The target is the nucleoside-triphosphatase B9Q02_10470 from Candidatus Marsarchaeota.

Target sequence: MNKRFFVTGEPGVGKTTLVLRVVERLATRYKVGGFYTPEVKWKNTRIGFKVVEIGGKREAWLAKVGEQKGAKFGRYTLVLEGALLAKEALERAVSECDLVVIDEIGPMELAFQELKRAIELVLKSEKRVLGVVHRSLAHEFPSVFFLTKQNREQALRVALESLGECF

Starting minibinder sequence: SLEEILREIRKTPEYKRFLRKLRKENPELARRVERALRGEAEFKRQKYGAYVIIGKYVVLFFFDLNGKLVAVEAFPKKYSLR

Predicted starting complex, target first:
Amino acid sequence: MNKRFFVTGEPGVGKTTLVLRVVERLATRYKVGGFYTPEVKWKNTRIGFKVVEIGGKREAWLAKVGEQKGAKFGRYTLVLEGALLAKEALERAVSECDLVVIDEIGPMELAFQELKRAIELVLKSEKRVLGVVHRSLAHEFPSVFFLTKQNREQALRVALESLGECF
Amino acid sequence: SLEEILREIRKTPEYKRFLRKLRKENPELARRVERALRGEAEFKRQKYGAYVIIGKYVVLFFFDLNGKLVAVEAFPKKYSLR
């Protein structure tokens, strides 16, 4: 069985923080790649999301308000540059890394066909995967841990154990 | 057993709150969820959860490591990873 950990939870519960804590702990033993998607806020209002490459220095918009060019996704306009960065990050990680991070496998990311295909490539691979899964997609995965504000430390322990850290 | 799990879910405040909200938003789905929990549908068991497909909806139940229900959600099946 491939070593994998998938997590979901309500928006703002700390899913990306958990991902970064896991990466910090495992990067000393594993070459880690992939991407995460921090929200961007202006005056305490979320205005979009960026893709940030893990193990690299690149970042790009994935979605933002007020953009005129691109498909719409709710109040956001989708931005191809971020999807291409995420796709490239995943393809590189499958080729070069021990652990692949996908934050997030969600309706927004899946709206980009090339990113969807790259996500499928990672999931079909033999690589270790740390994934954030949108709640609406959790049933498509065999086990998805539900993160709450009360179980953050337990989530970290389970994630590390699932990804191959021995205790 | 599955019957015991479904019976315990029905007693939880998490499920009751979910059902109250669902009755306001989608009363037909709420009735079908209630029937499903009485054993009238195929639940799929997973390591940290369970789900049932009801028409165009997925209804998900999430459990902690002690088996306590921590969340119940209903979503239309709009996106799929295949």

All structures described here, and every gain, loss or lack of change in binding, were computed rather than measured.

## Variant 1: K47L/Y79R

The double mutation K47L/Y79R was predicted to destabilize the complex severely. Both positions lay in binder loops. Leucine at 47 packed against the target's S143, as lysine had. At 79, tyrosine had rested on the target's F73 and P107, whereas arginine kept P107 and touched A111 in place of F73. A flexible, charged side chain may suit this nonpolar patch less well than an aromatic ring, but neither mutation was tested alone. The starting design remained the template, the best design so far and the one on which the next variant was built.

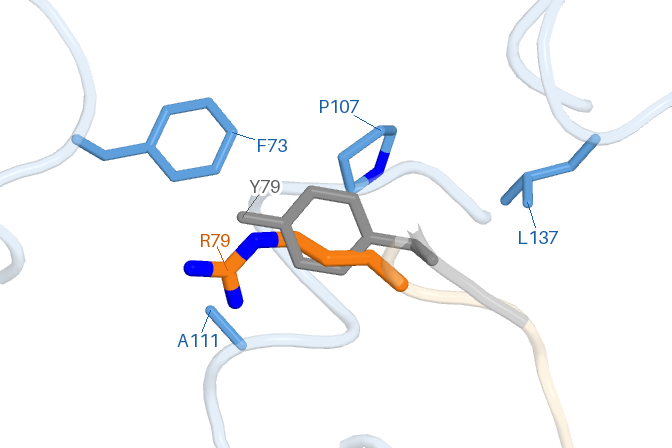
Y79R is shown with target residues F73, P107, A111 and L137, with the old side chain in gray, the new one in orange and the target's residues in blue. These views use one predicted model apiece and draw its polar contacts as dashes; only those that persist from model to model count as bonds in the text.

## Variant 2: V52P/F75Y

Together, V52P and F75Y were predicted to impair binding. Position 52, in the binder's second strand, had no steady contact with the target as either valine or proline. In the fourth strand, Y75 lay against the target's R135 and S136, just as F75 had.

The losses appeared elsewhere: binder Q46 gave up its hydrogen bonds to the backbone of target H139 and F141, and binder K47 left target S143. Proline lacks a backbone NH and fits poorly within a sheet, so it may have disturbed the neighboring strand and loop, although a cost from the tyrosine could not be excluded. Neither mutation was kept.

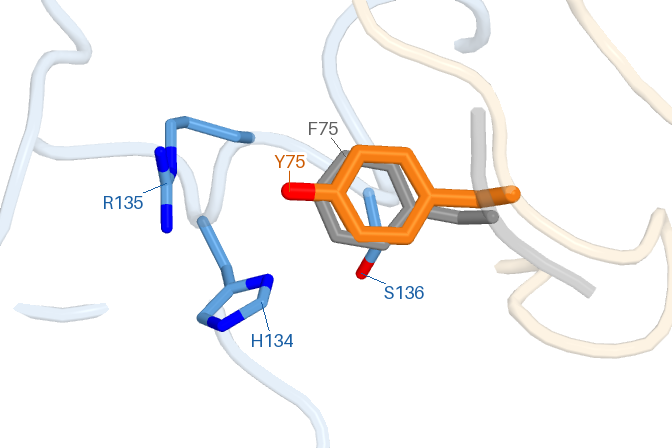
F75Y is shown beside target residues H134, R135 and S136.

## Variant 3: L65W/R82N

L65W/R82N was predicted to destabilize the complex. The binder's loop residue L65 had packed against target F145 and Q154, and the larger tryptophan retained only Q154. At the binder's C terminus, R82 had merely grazed target E140, and asparagine made a similarly faint contact with E120. Poorer packing at 65 or the removal of a positive charge near these glutamates could have contributed, but the two effects were not separated. The template was unchanged.

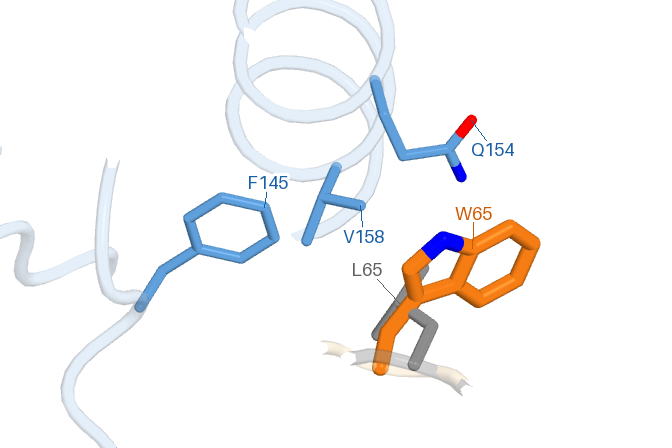
L65W is shown with target residues F145, Q154 and V158.

## Variant 4: Q46F

Replacing Q46 with phenylalanine was predicted to impair binding. From the binder's first strand, glutamine had formed hydrogen bonds to the backbone of target H139 and F141. Phenylalanine, which has no polar side-chain atoms, packed against A138 and H139 instead. Binder F62 gained contact with target R135, while binder Y48 lost target V144. A bulky, rigid ring probably fitted this stretch of exposed backbone less well than a slender, flexible side chain. Q46 was retained.

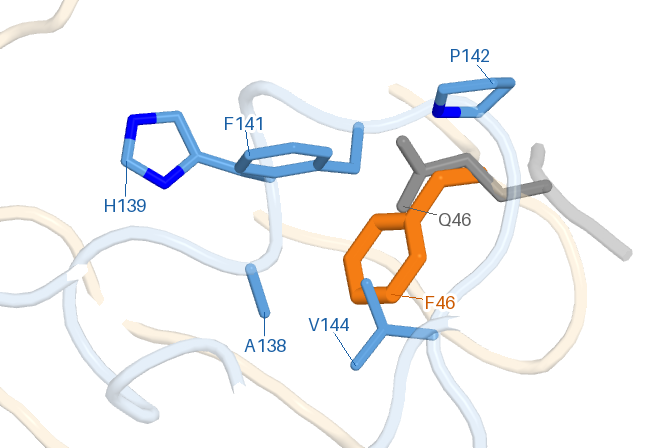
Q46F is shown among target residues A138, H139, F141, P142 and V144.

## Variant 5: F62H

F62H, in the binder's third strand, was predicted to stabilize the complex. Phenylalanine had touched the target's T8, A138 and F146, but histidine touched only F146. Binder Q46 shifted a hydrogen bond from the backbone of target H139 to that of A138. Binder E73 was no longer close to the like-charged E10 of the target, and binder Y79 lost contact with target F73.

The smaller, more polar ring may have let the binder settle in a way that eased charge repulsion. The example showed that a longer list of contacts need not mean a better prediction. This variant became the template.

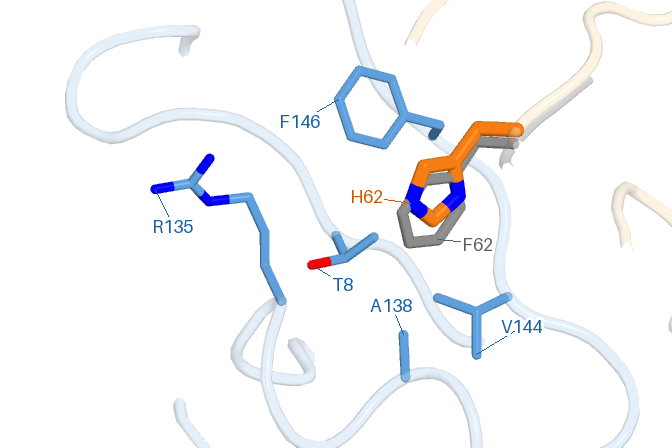
F62H is shown with target residues T8, R135, A138, V144 and F146.

## Variant 6: Q46M

For Q46M, binding was predicted to be essentially unchanged. Methionine gave up the glutamine's hydrogen bonds to the backbone of target A138 and F141 and packed against H139. Those bonds were therefore dispensable in this template, perhaps because packing compensated for them. Methionine resembles glutamine in length and flexibility, which suggested that the earlier phenylalanine had suffered from its shape as well as from any lost bonds. The template kept Q46.

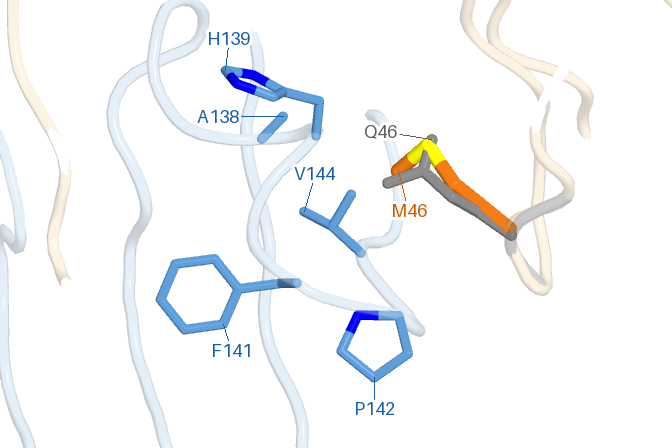
Q46M is shown among target residues A138, H139, F141, P142 and V144.

## Variant 7: H62I

A large loss of complex stability was predicted for H62I. Histidine had packed against target F146, but with isoleucine the binder could not be placed on the target with confidence, so no new contacts could be read. Both phenylalanine and histidine offer a flat ring, whereas isoleucine branches close to the backbone. Position 62 may need that flat shape more than it needs hydrophobicity, although the uncertain model left this tentative. H62 stayed.

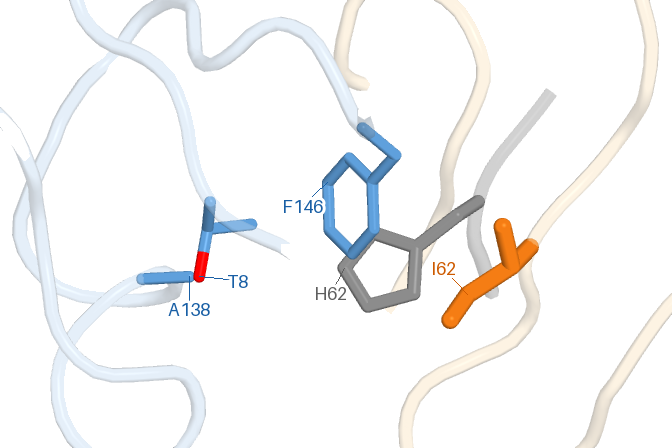
H62I is shown with target residues T8, A138 and F146.

## Variant 8: E73D

Shortening the binder's E73 to aspartate was predicted to have little effect on binding. From the fourth strand, either acid packed against target R135 and formed a salt bridge with it. Binder Q46 moved a hydrogen bond from the backbone of target A138 back to H139. The long, flexible arginine could apparently meet a carboxylate on either length of side chain. With no clear gain, the template retained E73.

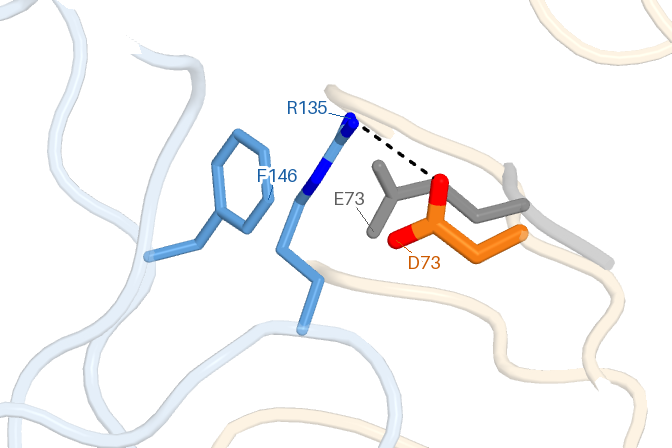
E73D is shown next to target residues R135 and F146.

## Variant 9: L60I

The predicted stability of the complex was about the same with L60I. In the binder's third strand, leucine had packed against target A138 and H139, and isoleucine kept only H139. Binder Q46 again exchanged its hydrogen bond to target A138 for one to H139. This site seemed to tolerate a change in branching between hydrophobic side chains of equal size. The mutation was not carried forward.

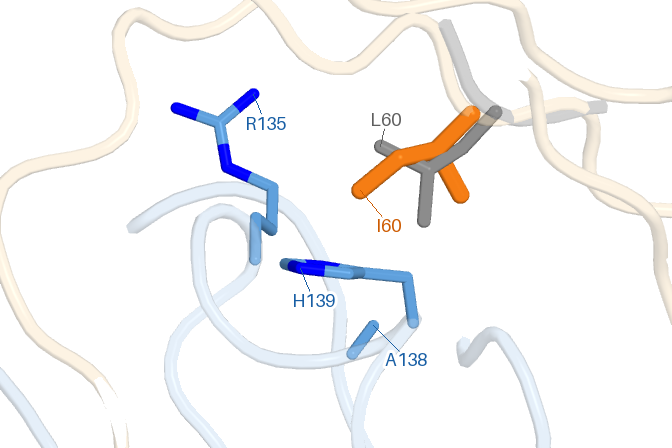
L60I is shown with target residues R135, A138 and H139.

## Variant 10: F75Q

The binder mutation F75Q was predicted to impair binding. Glutamine touched the same target residues as phenylalanine, R135 and S136, so the contacts alone did not explain the result. An aromatic face can lie along an arginine side chain and bury more surface than a flexible amide, which may have favored the ring. F75 remained in the template.

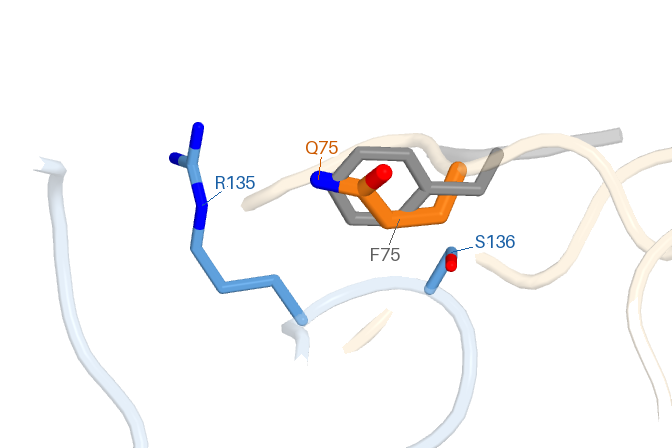
F75Q is shown against target residues R135 and S136.

## Variant 11: Y48W

Y48W was predicted neither to improve nor to impair binding appreciably. Tyrosine in this binder loop had packed against target V144 and F145. Tryptophan kept both and also reached F5, S143 and V158. The largely nonpolar patch evidently had room for a bigger ring, yet the wider contact brought no clear benefit, and Y48 was kept.

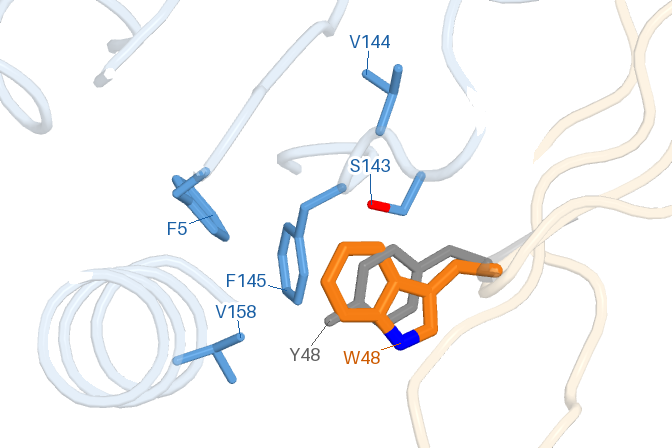
Y48W is shown with target residues F5, S143, V144, F145 and V158.

## Variant 12: K47V

Valine in place of the binder's K47 was predicted to improve binding. Both residues packed against target S143 and made a backbone-to-backbone hydrogen bond with P142, so no new contact accounted for the gain. Valine favors an extended backbone and may have steadied the loop in a shape suited to that bond. Removing the lysine's charge might also have helped. Leucine had been tried here only alongside Y79R, so it offered no clean comparison. K47V joined F62H in the template.

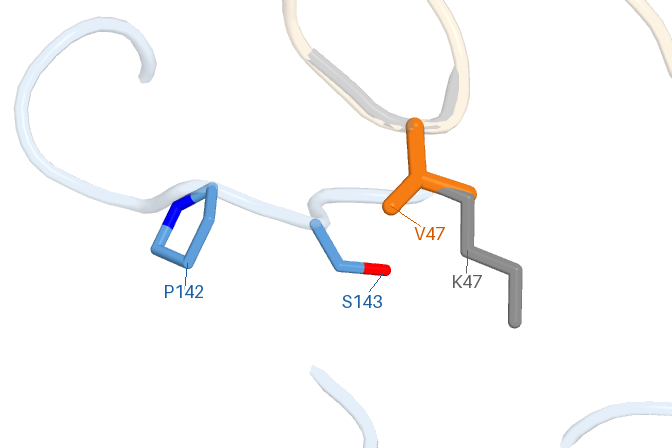
K47V is shown beside target residues P142 and S143.

## Variant 13: E73W

E73W was predicted to destabilize the complex strongly. In the current template, the binder's glutamate had packed against target R135 and F146 and formed a salt bridge with R135. Tryptophan touched both residues and added T8 and G9, but could not form the salt bridge. Since aspartate had preserved that bridge and been tolerated, the lost negative charge was a likely cause, possibly compounded by crowding from the large ring. The mutation was discarded.

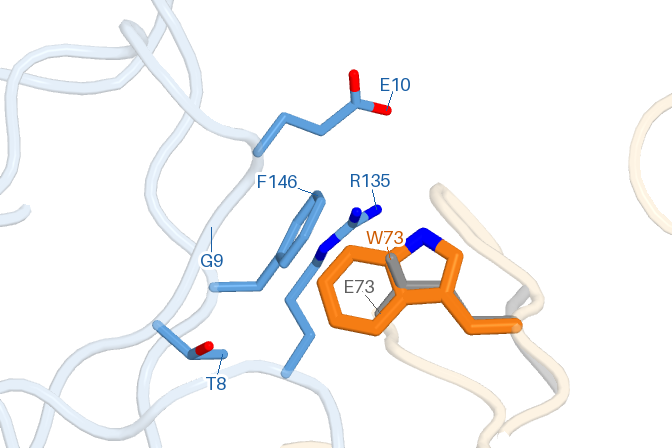
E73W is shown among target residues T8, G9, E10, R135 and F146.

## Variant 14: V70L/E73D

The pair V70L/E73D, both in the binder's fourth strand, was predicted to stabilize the complex. Leucine at 70 packed against target F146, as valine had. Aspartate at 73 no longer touched F146 but maintained the packing and salt bridge with R135. Binder Q46 gained a hydrogen bond to the backbone of target H139 and a contact with P142, while binder L60 lost target H139 and binder L65 lost target F145.

E73D alone had been neutral in an earlier template, which hinted that the longer leucine fitted F146 better. However, V70L was never tested alone, and the gain might have required the combination. Both mutations entered the template.

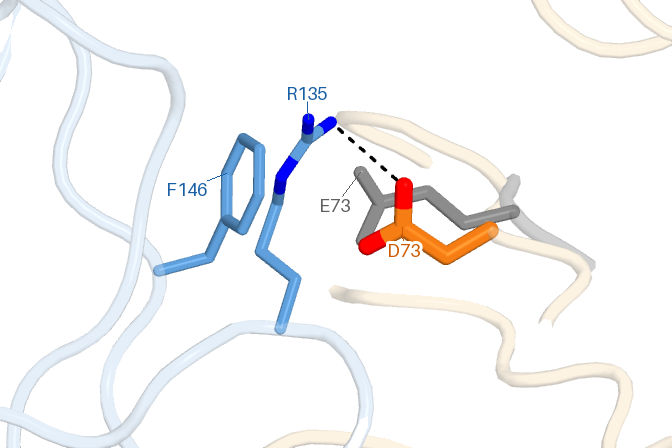
E73D, made together with V70L, is shown next to target residues R135 and F146.

## Variant 15: L60F

With L60F, the predicted effect on binding was neutral. Leucine had packed against target A138, and phenylalanine extended this contact to H139, while binder Q46 lost its hydrogen bond to the A138 backbone. These changes may have offset each other. As with isoleucine, position 60 accepted another hydrophobic shape without a clear gain, and L60 was retained.

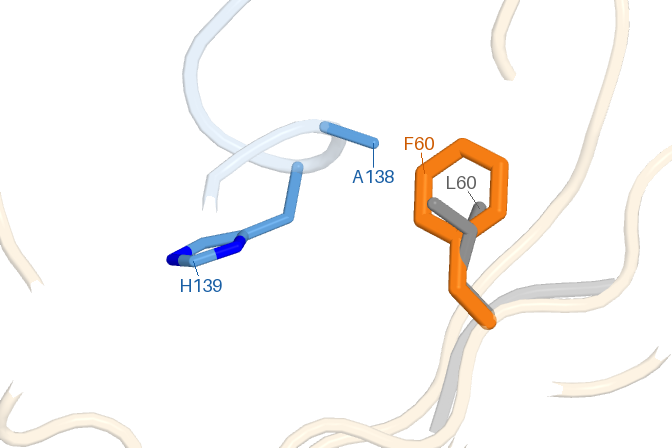
L60F is shown with target residues A138 and H139.

## The final design and the target's preferences

The best design was variant 14, which carried K47V/F62H/V70L/E73D. It was predicted to bind far better than the starting design, and its interface was modelled with confidence.

Final sequence: SLEEILREIRKTPEYKRFLRKLRKENPELARRVERALRGEAEFKRQVYGAYVIIGKYVVLFHFDLNGKLLAVDAFPKKYSLR

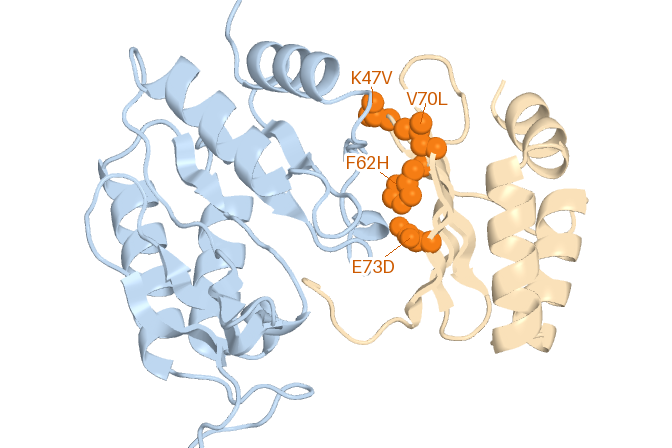
The whole final complex is shown with the target in pale blue, the binder in pale orange and the side chains that differ from the start as orange spheres.

The predictions favored a binder whose strands and loops covered the target from R135 to F146. At target R135, they favored an acid at binder position 73, either aspartate or glutamate, with phenylalanine nearby at 75. Against target F146, they favored histidine at 62, accompanied by A71 and by L70, which had been introduced together with D73. Along target A138 to F145, they favored a flexible glutamine or methionine at 46, valine at 47 and an aromatic ring at 48, while leucine, isoleucine and phenylalanine all served at 60.

Other binder contacts were never varied alone. Y51 and V58 packed against target H139, L65 against Q154, and Y79 against F73 and P107. Binder S80 and L81 made backbone hydrogen bonds to target K116 and E140, respectively, and the L81 side chain lay among I105, L110, L123 and F141.

The predictions argued most strongly against isoleucine at binder position 62 and tryptophan at 73, and also against phenylalanine at 46 and glutamine at 75. K47L/Y79R, V52P/F75Y and L65W/R82N were disfavored as pairs, the first severely. Larger side chains that simply touched more of the target brought no predicted advantage, and suitable shape and charge appeared to matter more.